Substitutions at the interface of an antibody Fv and a FeoA-like domain

The starting design is an antibody Fv modelled against a FeoA-like domain-containing ferrous iron transporter protein from a marine sediment metagenome.

Target sequence: MTIDQLQSGQQGIITKVNCSDDWIQRLMVLGLVEGARVEYVGAAIGGDPIEIKLFGAPMSIQRKHAGKFFVNEIQN

Starting design: VH: QVQLQESGAEVMKPGASVKISCKATGYTLTNDYIEWMKQRPGGGLEYIGEIDTFDGFAYYNEKFKGKATFTADTSSNTAYMQLSSLTSEDSAVYYCARLGEYGVYWGQGTTLTVSS VL: DIELTQSPATLSVTPGDSVSLSCRASQSVDDYLHWYQQKSHEPPRLLIKYASTRLSGIPSRFSGSGSGTDFTLSINSVETEDFGMYFCGQDKKEPDTFGGGTKLEIK

Computed backbone of the complex, before any changes:
């Protein structure tokens, strides 16, 4: 599953990044890499943009970019 | 109420540069995405690229690399697109837009006319 | 780049008619296909996101369907305010691309 498929309050660990362009590389430089833990905070109706927490900091990510980050859901 | 207000129409000569502004009201341009589009007469839309206003990181459609440059000034709540080395092919309406909770908010458009 | 082909180029209809507008992608865009309306001298307005999700405030006579490569925008009982240009756009794969548009005009 990808980050955009998580629900509010769910966490995941990134397992794979489909790096297709500079946008995704920039997000990886910001810390969205394999092994990173993310929390899905919320999104607008219809899922865009998505707010997540990475290392406790909120960030906004577009759904089209979130779909390039594969995660394993963590049970809380 | 979220609005994007673009700068006024421009008439430019070939070889010049122009800077189009996109001022946000009703929210603050921090940690946001501003997209830029071109629409030539006859109706087709082209995606130029987008900028993350958090850190100024920009993605450009390959067709516009070297033509367009995006910046954002969070102190004035304004995003900018500069078009360089203008030709008649650059004559179009240019839109800024942002992704938002209720869809995509568009500026009113900036008409650019490049004529010799 | 993913090419979006819209058909027909022009639909001439009478208010009250029902119509379907087609958008075909050159490769799968899954559900990353969006429909826009543009009236003369106005910016585009998003109607349908992700193939079938109508935005808040958009009349229920507008509906979207399809996935992958073939998409349809349907308008049941066209009203006079509906005339204008309709574009599809995809953002599955950068660069984002748009169709050439369908003009909905009064017969």
């Amino acid at each position: 599953m990808t980050i955009d498929q998580l629900q509010s309050g769910q966490q995941g660990i990134i397992t794979k990044v489909n790096c297709s362009d500079d946008w995704i590389q920039r997000l990886m430089v910001l810390g969205l890499v394999e092994g990173a833990r993310v929390e899905y905070v919320g999104a607008a109706i219809g899922g865009d943009p998505i707010e997540i927490k990475l290392f406790g900091a909120p960030m906004s990510i577009q759904r089209k970019h979130a779909g390039k980050f594969f995660v394993n859901e963590i049970q809380n | 109420q979220v609005q994007l207000q673009e700068s006024g129409a421009e008439v430019m000569k070939p070889g010049a540069s122009v800077k189009i502004s996109c001022k946000a009201t009703g929210y603050t341009l921090t940690n946001d995405y501003i997209e830029w589009m071109k629409q030539r007469p006859g109706g087709g839309l082209e995606y130029i690229g987008e900028i993350d206003t958090f850190d100024g990181f920009a993605y450009y459609n390959e067709k516009f690399k070297g033509k367009a440059t995006f910046t954002a000034d969070t102190s004035s709540n304004t995003a900018y697109m500069q078009l360089s080395s203008l030709t008649s092919e650059d004559s179009a309406v240019y839109y800024c837009a942002r992704l938002g909770e209720y869809g995509v908010y568009w500026g009113q458009g900036t008409t650019l006319t490049v004529s010799s | 780049d993913i090419e979006l082909t819209q058909s027909p180029a022009t639909l001439s209809v009478t208010p009250g008619d029902s119509v379907s507008l087609s958008c075909r992608a050159s490769q799968s865009v899954d559900d990353y296909l969006h429909w826009y309306q543009q009236k003369s001298h106005e910016p585009p307005r998003l109607l349908i996101k992700y193939a079938s999700t109508r935005l808040s405030g958009i009349p229920s006579r507008f509906s979207g369907s399809g996935s992958g490569t073939d998409f349809t925008l349907s308008i049941n009982s066209v009203e006079t305010e509906d005339f204008g240009m309709y574009f599809c756009g995809q953002d599955k794969k950068e660069p984002d691309t748009f169709g050439g548009g369908t003009k909905l005009e009064i017969k």

All structures and changes in binding described here come from computation, not experiment. Numbering is sequential along each chain; residues marked HC (heavy chain) or LC (light chain) belong to the binder, and all others to the target.

The HC surrounds the target's helical Trp23 with Tyr33, Glu50, Asp52, Phe57 and Tyr59, while HC Asp52 and HC Asp55 form salt bridges with Arg26. The LC faces a second helix, where LC Asp31 pairs with Arg63, and LC Glu94 and LC Asp96 with Lys64. Each round is compared with the baseline, the best design so far.

1. With HC Asp52Pro, predicted binding suffers. The aspartate, in CDR-H2, lies against Trp23 and pairs with Arg26, whereas the variant cannot be placed on the target with confidence. Proline removes the charge and constrains the backbone, and either effect could be responsible.

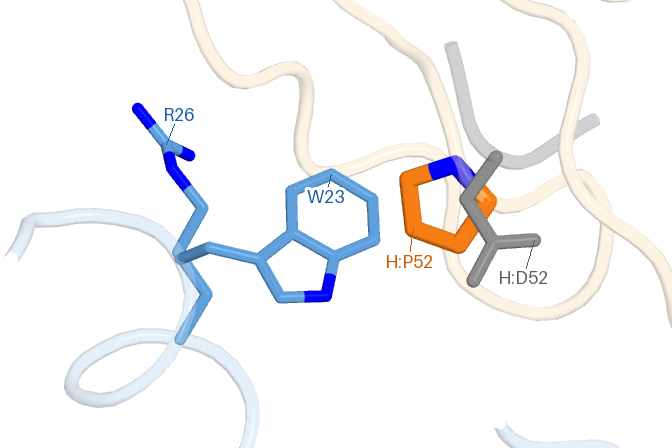
HC Asp52Pro beside Trp23 and Arg26, with the old side chain in gray, the new one in orange and target residues in blue. Each close-up shows one of several predicted models, with close polar atoms joined by dashes; the text counts only contacts that most of the models share.

2. Predicted binding after HC Tyr33Trp + HC Phe57Ala + LC Glu94Tyr is reduced. All three original residues touch Trp23; HC Tyr33 also covers Ser60 to Gln62, HC Phe57 reaches Asp22 and Arg26, and LC Glu94 pairs with Lys64. No reliable pose emerges. Reshaping so much around the tryptophan may be disruptive, but the individual effects cannot be separated.

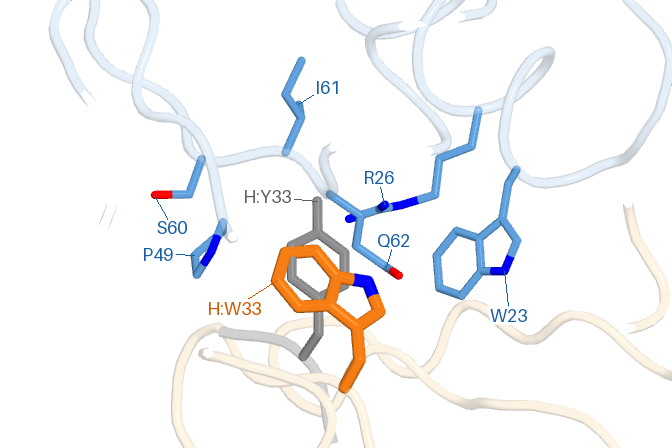
HC Tyr33Trp with target Trp23, Arg26, Pro49 and Ser60 to Gln62.

3. Once HC Asn31Gly + LC Tyr32Phe + LC Tyr50Asp is introduced, the binder is expected to hold the target about as before. HC Asn31 only grazes Pro58 and Ser60, and glycine makes no lasting contact. LC Phe32 keeps Lys64 and adds Arg63, while LC Asp50 exchanges a hydrogen bond to Asp48 for a salt bridge with Arg63. Elsewhere, LC Lys49 pairs with Asp48, but LC Glu94 loses its hydrogen bond to Trp23. Gains and losses may cancel, and the baseline stands.

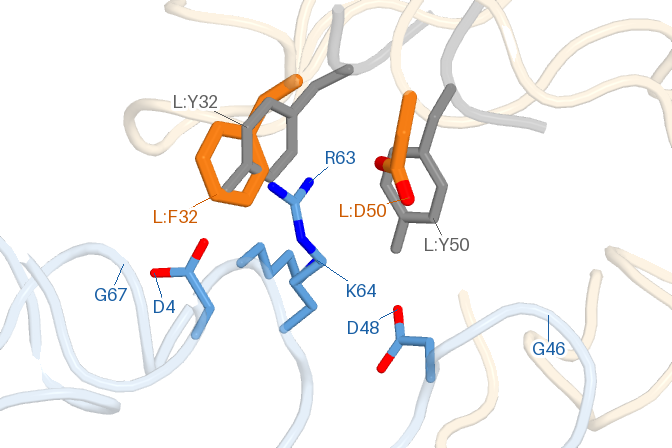
LC Tyr32Phe + LC Tyr50Asp with target residues including Asp48, Arg63 and Lys64.

4. In the case of HC Leu99Phe, predicted binding weakens. The CDR-H3 leucine rests against Asp48 and Gln62, and with phenylalanine the complex is no longer modelled dependably. A larger, rigid ring may fit poorly between these polar residues.

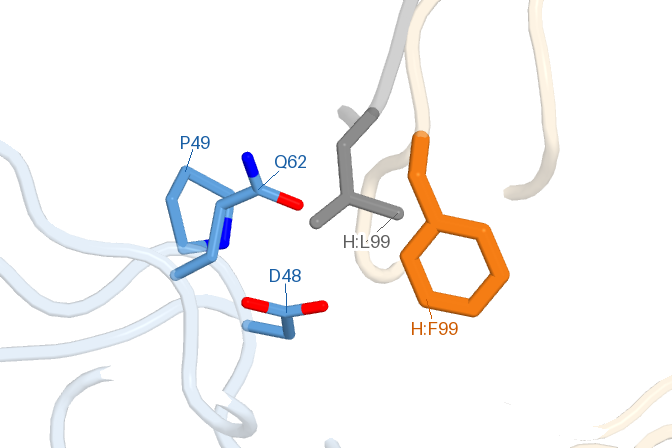
HC Leu99Phe, overlaid on the earlier design's pose, with target Asp48, Pro49 and Gln62.

5. Computed binding after HC Phe57Tyr is greatly improved. The CDR-H2 ring still lies against Trp23 and Arg26 but leaves Asp22, and the pose shifts. HC Glu35 now pairs with Lys64, HC Glu50 moves its hydrogen bond from Gln62 to His65, and HC Arg98 bonds to the Ile45 backbone. HC Leu99 parts from Asp48, and LC Asp31 from Arg63. The added hydroxyl has no evident hydrogen-bond partner on the target, so the benefit may come from the new seating as a whole. This variant becomes the baseline.

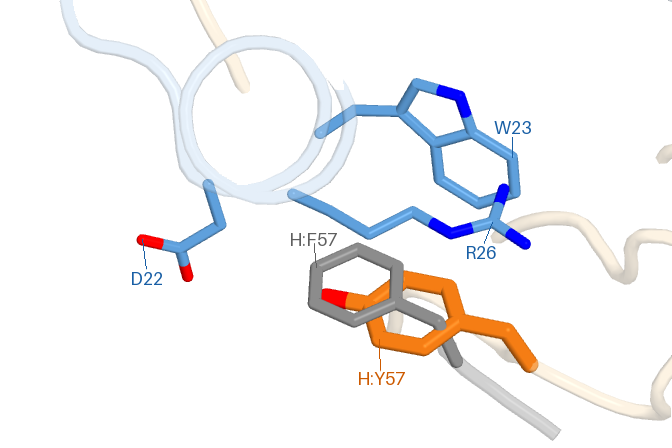
HC Phe57Tyr with target Asp22, Trp23 and Arg26.

6. Once HC Tyr33Ala + HC Asp55Asn + HC Tyr102Glu is introduced, the binder is predicted to bind much more loosely. HC Tyr33, in CDR-H1, now spans Trp23, Pro49 and Ser60 to Gln62; HC Asp55 pairs with Arg26; and HC Tyr102 just brushes Gly46. The variant has no trustworthy pose. Losing the ring and the salt bridge plausibly matters most, although this round isolates neither.

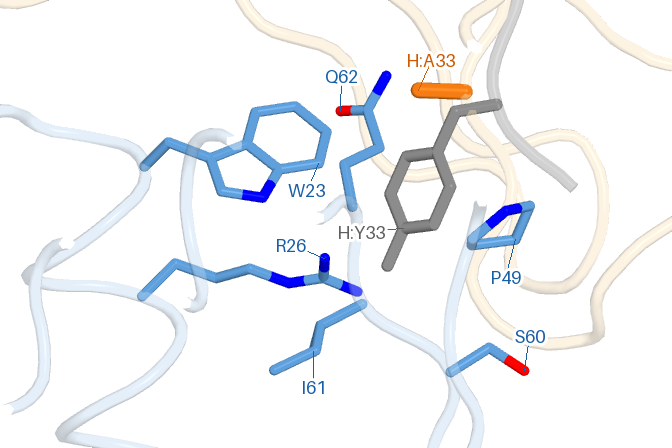
HC Tyr33Ala, overlaid on the earlier design's pose, with target Trp23, Arg26, Pro49 and Ser60 to Gln62.

7. With HC Glu101Lys, predicted binding suffers severely. This CDR-H3 glutamate makes a backbone-to-backbone hydrogen bond with Gly46, lies against Gly47 and pairs with Arg63. The lysine variant does not settle convincingly on the target. Charge reversal near Arg63 may contribute, as may a disturbed fit against the glycine loop.

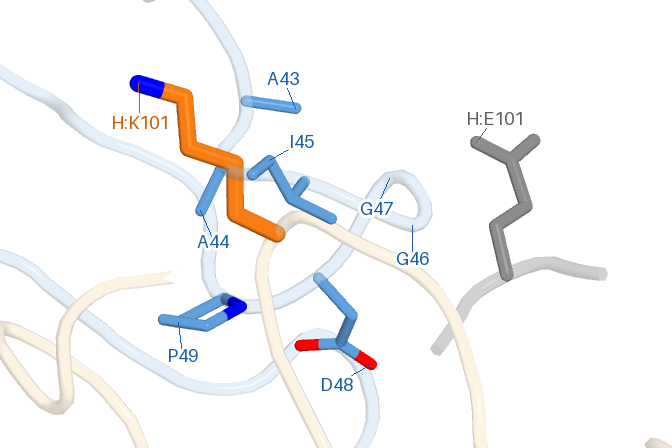
HC Glu101Lys, overlaid on the earlier design's pose, with target Ala43 to Pro49.

8. Predicted binding after HC Tyr33Asn is sharply reduced. Besides its broad packing, the tyrosine donates a hydrogen bond to the Ser60 backbone. Asparagine can also donate hydrogen bonds, but it is probably too short to bridge Trp23 and the Ser60 strand, and the resulting pose is uncertain.

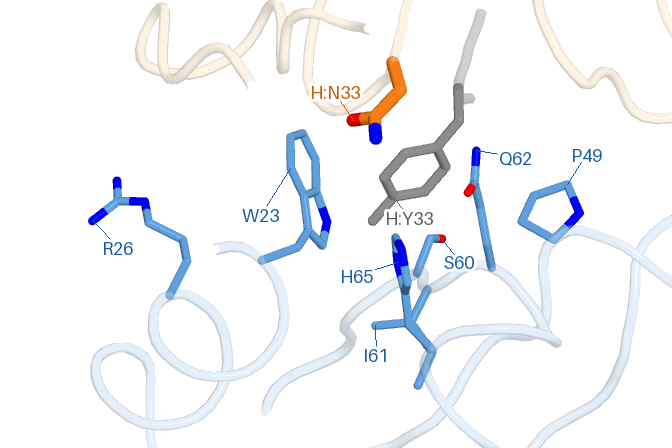
HC Tyr33Asn with target Trp23, Arg26, Pro49, Ser60 to Gln62 and His65.

9. Once HC Arg98Leu is made, the binder is expected to hold the target far more weakly. The arginine, at the base of CDR-H3, hydrogen-bonds to the backbone at Ile45 and Asp48. A leucine side chain cannot donate to backbone carbonyls, which probably explains why no well-defined complex is obtained.

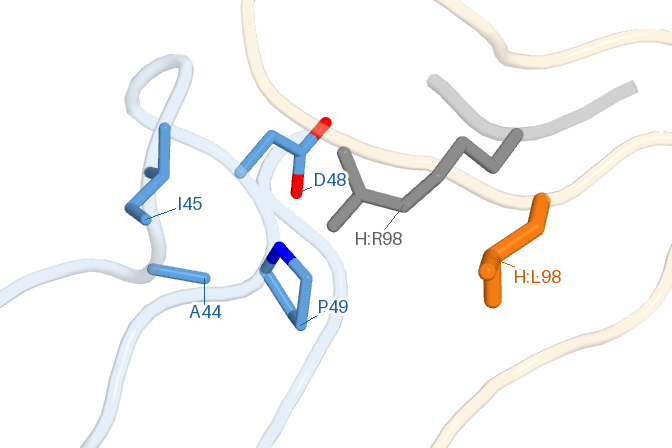
HC Arg98Leu with target Ala44, Ile45, Asp48 and Pro49.

10. For HC Tyr27Leu + HC Glu35Asn + LC Asp96Glu, predicted binding declines. HC Leu27 gives up the tyrosine's packing on Ile45, and HC Asn35 only skims Lys64, where glutamate forms a salt bridge. LC Glu96 preserves its own pairing with that lysine. HC Tyr102 gains a hold on Gly46, but HC Tyr33 slips off Ser60 and Ile61, and HC Glu50 returns from His65 to Gln62. Weaker charge complementarity around Lys64 is one plausible cause among several.

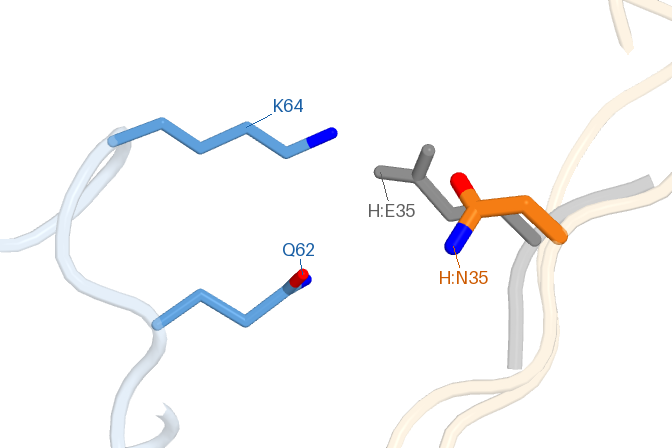
HC Glu35Asn with target Gln62 and Lys64.

11. Computed binding after HC Tyr33Trp, this time alone, is greatly reduced. The tyrosine's network from Trp23 to Gln62 gives way to an unreliable pose. Tryptophan is aromatic but bulkier, and lacks the hydroxyl. Taken with the asparagine result, this suggests that the site selects for tyrosine's particular shape and hydrogen-bonding reach.

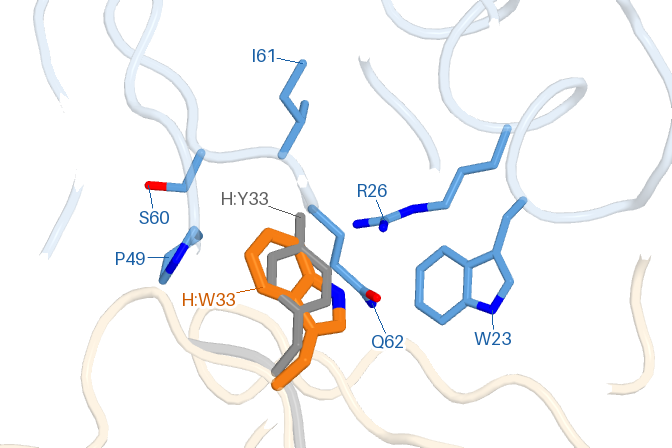
HC Tyr33Trp with target Trp23, Arg26, Pro49 and Ser60 to Gln62.

12. Once HC Glu101Gly is introduced, the binder is predicted to bind far less tightly, and its placement becomes uncertain. Glycine could in principle keep the backbone bond to Gly46, but has no side chain for Gly47 or Arg63 and makes the loop more flexible. Avoiding a positive charge therefore appears insufficient; the glutamate itself seems to contribute.

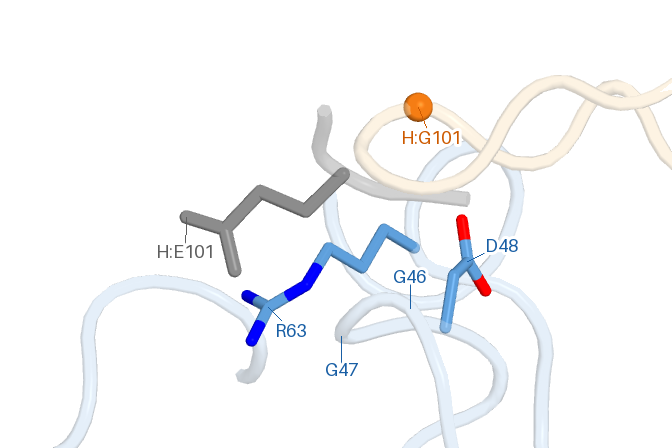
HC Glu101Gly, overlaid on the earlier design's pose, with target Gly46, Gly47, Asp48 and Arg63.

13. With LC Asp91Thr, predicted binding improves. The CDR-L3 aspartate touches Lys64 and bonds through its own backbone to Lys68. Threonine keeps only the backbone bond, so the contacts do not explain the gain. The substitution is carried into the baseline.

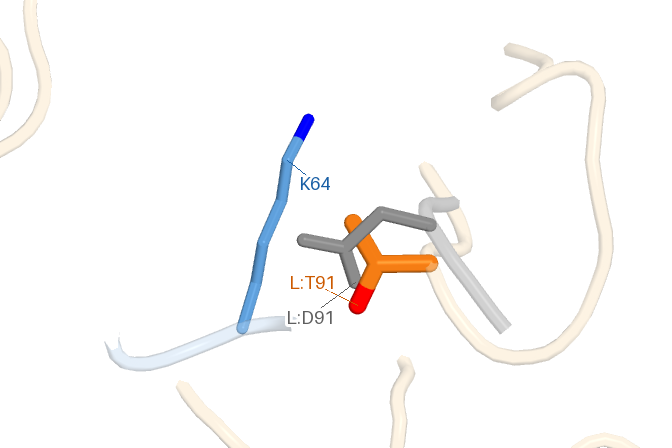
LC Asp91Thr with target Lys64.

14. Predicted binding after HC Glu101Lys, now on the updated baseline, is greatly reduced. The pose shifts, and lysine lies against Ile45 instead of holding Gly46 and Gly47. HC Val2 and HC Tyr27 lose Ile45, and HC Glu50 trades His65 for Gln62, although LC Tyr32 gains Lys64 and LC Lys49 gains Gly46. The glutamate has no salt bridge to Arg63 in this baseline, so its fit against the glycine loop is the likelier explanation common to all the variants here.

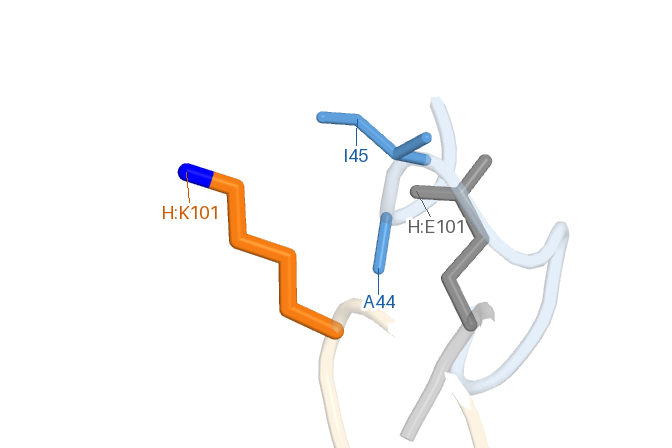
HC Glu101Lys, with the old binder overlaid on the new pose, beside target Ala44 and Ile45.

15. Once HC Tyr57Leu is made, the binder is expected to bind much more loosely. Tyrosine lies against Trp23 and Arg26, while the leucine variant lacks a credible pose. A flat ring probably suits the indole and guanidinium groups better than a branched aliphatic side chain does.

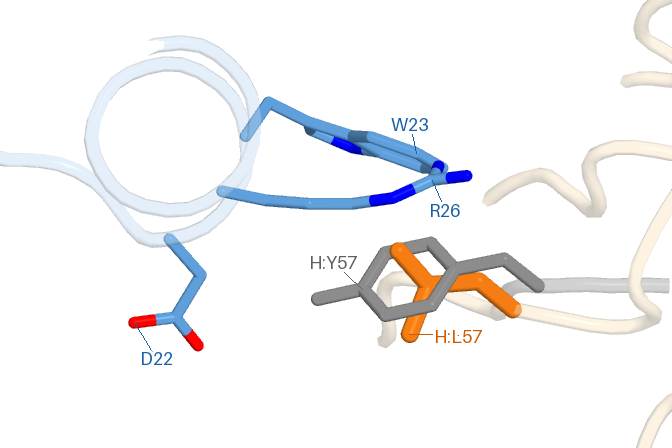
HC Tyr57Leu with target Asp22, Trp23 and Arg26.

16. For HC Tyr27Phe + LC Thr91Asp + LC Lys92Phe, predicted binding improves. HC Phe27 touches Ile45 more lightly than tyrosine does. LC Asp91, which reverses round 13, regains Lys64, and LC Phe92 keeps the backbone bond to Lys68. Elsewhere, HC Asp32 gains Pro49 and HC Tyr59 leaves Asp22. Removing a positive charge near Lys68 may help, but no substitution can be credited individually. All three enter the baseline.

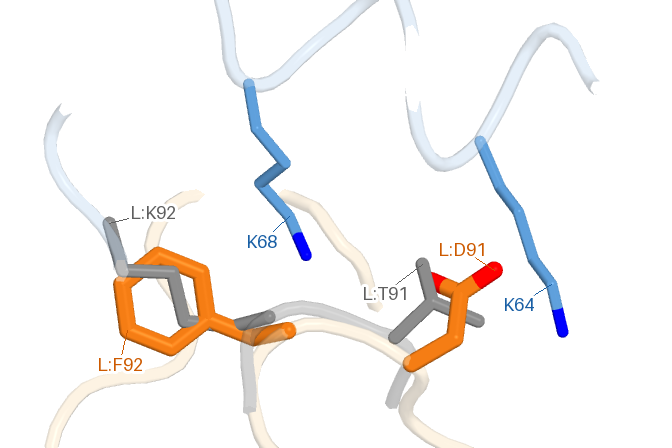
LC Lys92Phe + LC Thr91Asp with target Lys64 and Lys68.

The design from round 16 is the best overall, with a confidently modelled interface and far stronger predicted binding than the start. Its net changes are HC Tyr27Phe + HC Phe57Tyr + LC Lys92Phe.

Final design: VH: QVQLQESGAEVMKPGASVKISCKATGFTLTNDYIEWMKQRPGGGLEYIGEIDTFDGYAYYNEKFKGKATFTADTSSNTAYMQLSSLTSEDSAVYYCARLGEYGVYWGQGTTLTVSS VL: DIELTQSPATLSVTPGDSVSLSCRASQSVDDYLHWYQQKSHEPPRLLIKYASTRLSGIPSRFSGSGSGTDFTLSINSVETEDFGMYFCGQDFKEPDTFGGGTKLEIK

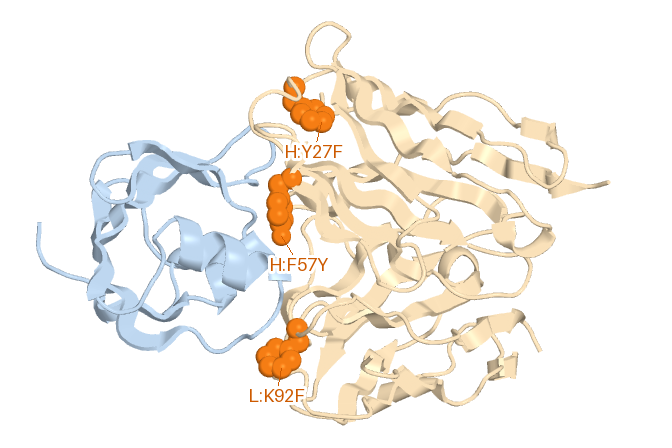
The whole final complex, with the target in pale blue, the binder in pale orange and side chains that differ from the start as orange spheres.

The predictions favor a binder that meets Trp23 and Arg26 with aromatic and acidic side chains. Tyrosine is preferred at HC 33, where it also reaches the Ser60 backbone, and at HC 57, where it outperforms both phenylalanine and leucine. HC Asp52 and HC Asp55 supply the charge opposite Arg26, though only the former is tested alone. Along the loop from Ile45 to Asp48, the models favor backbone recognition by HC Arg98 and HC Glu101, with leucine between them at HC 99.

Lys64 is met by carboxylates from HC Glu35, HC Glu50 and LC Asp96, whose separate contributions remain untested. LC 91 and LC 92 hold Lys68 through their backbones and appear more tolerant: threonine and aspartate at the former, and phenylalanine at the latter, all occur in designs with improved predicted binding. The predictions argue against smaller or bulkier residues at HC 33, proline at HC 52, loss of the ring at HC 57, leucine at HC 98, phenylalanine at HC 99, and lysine or glycine at HC 101.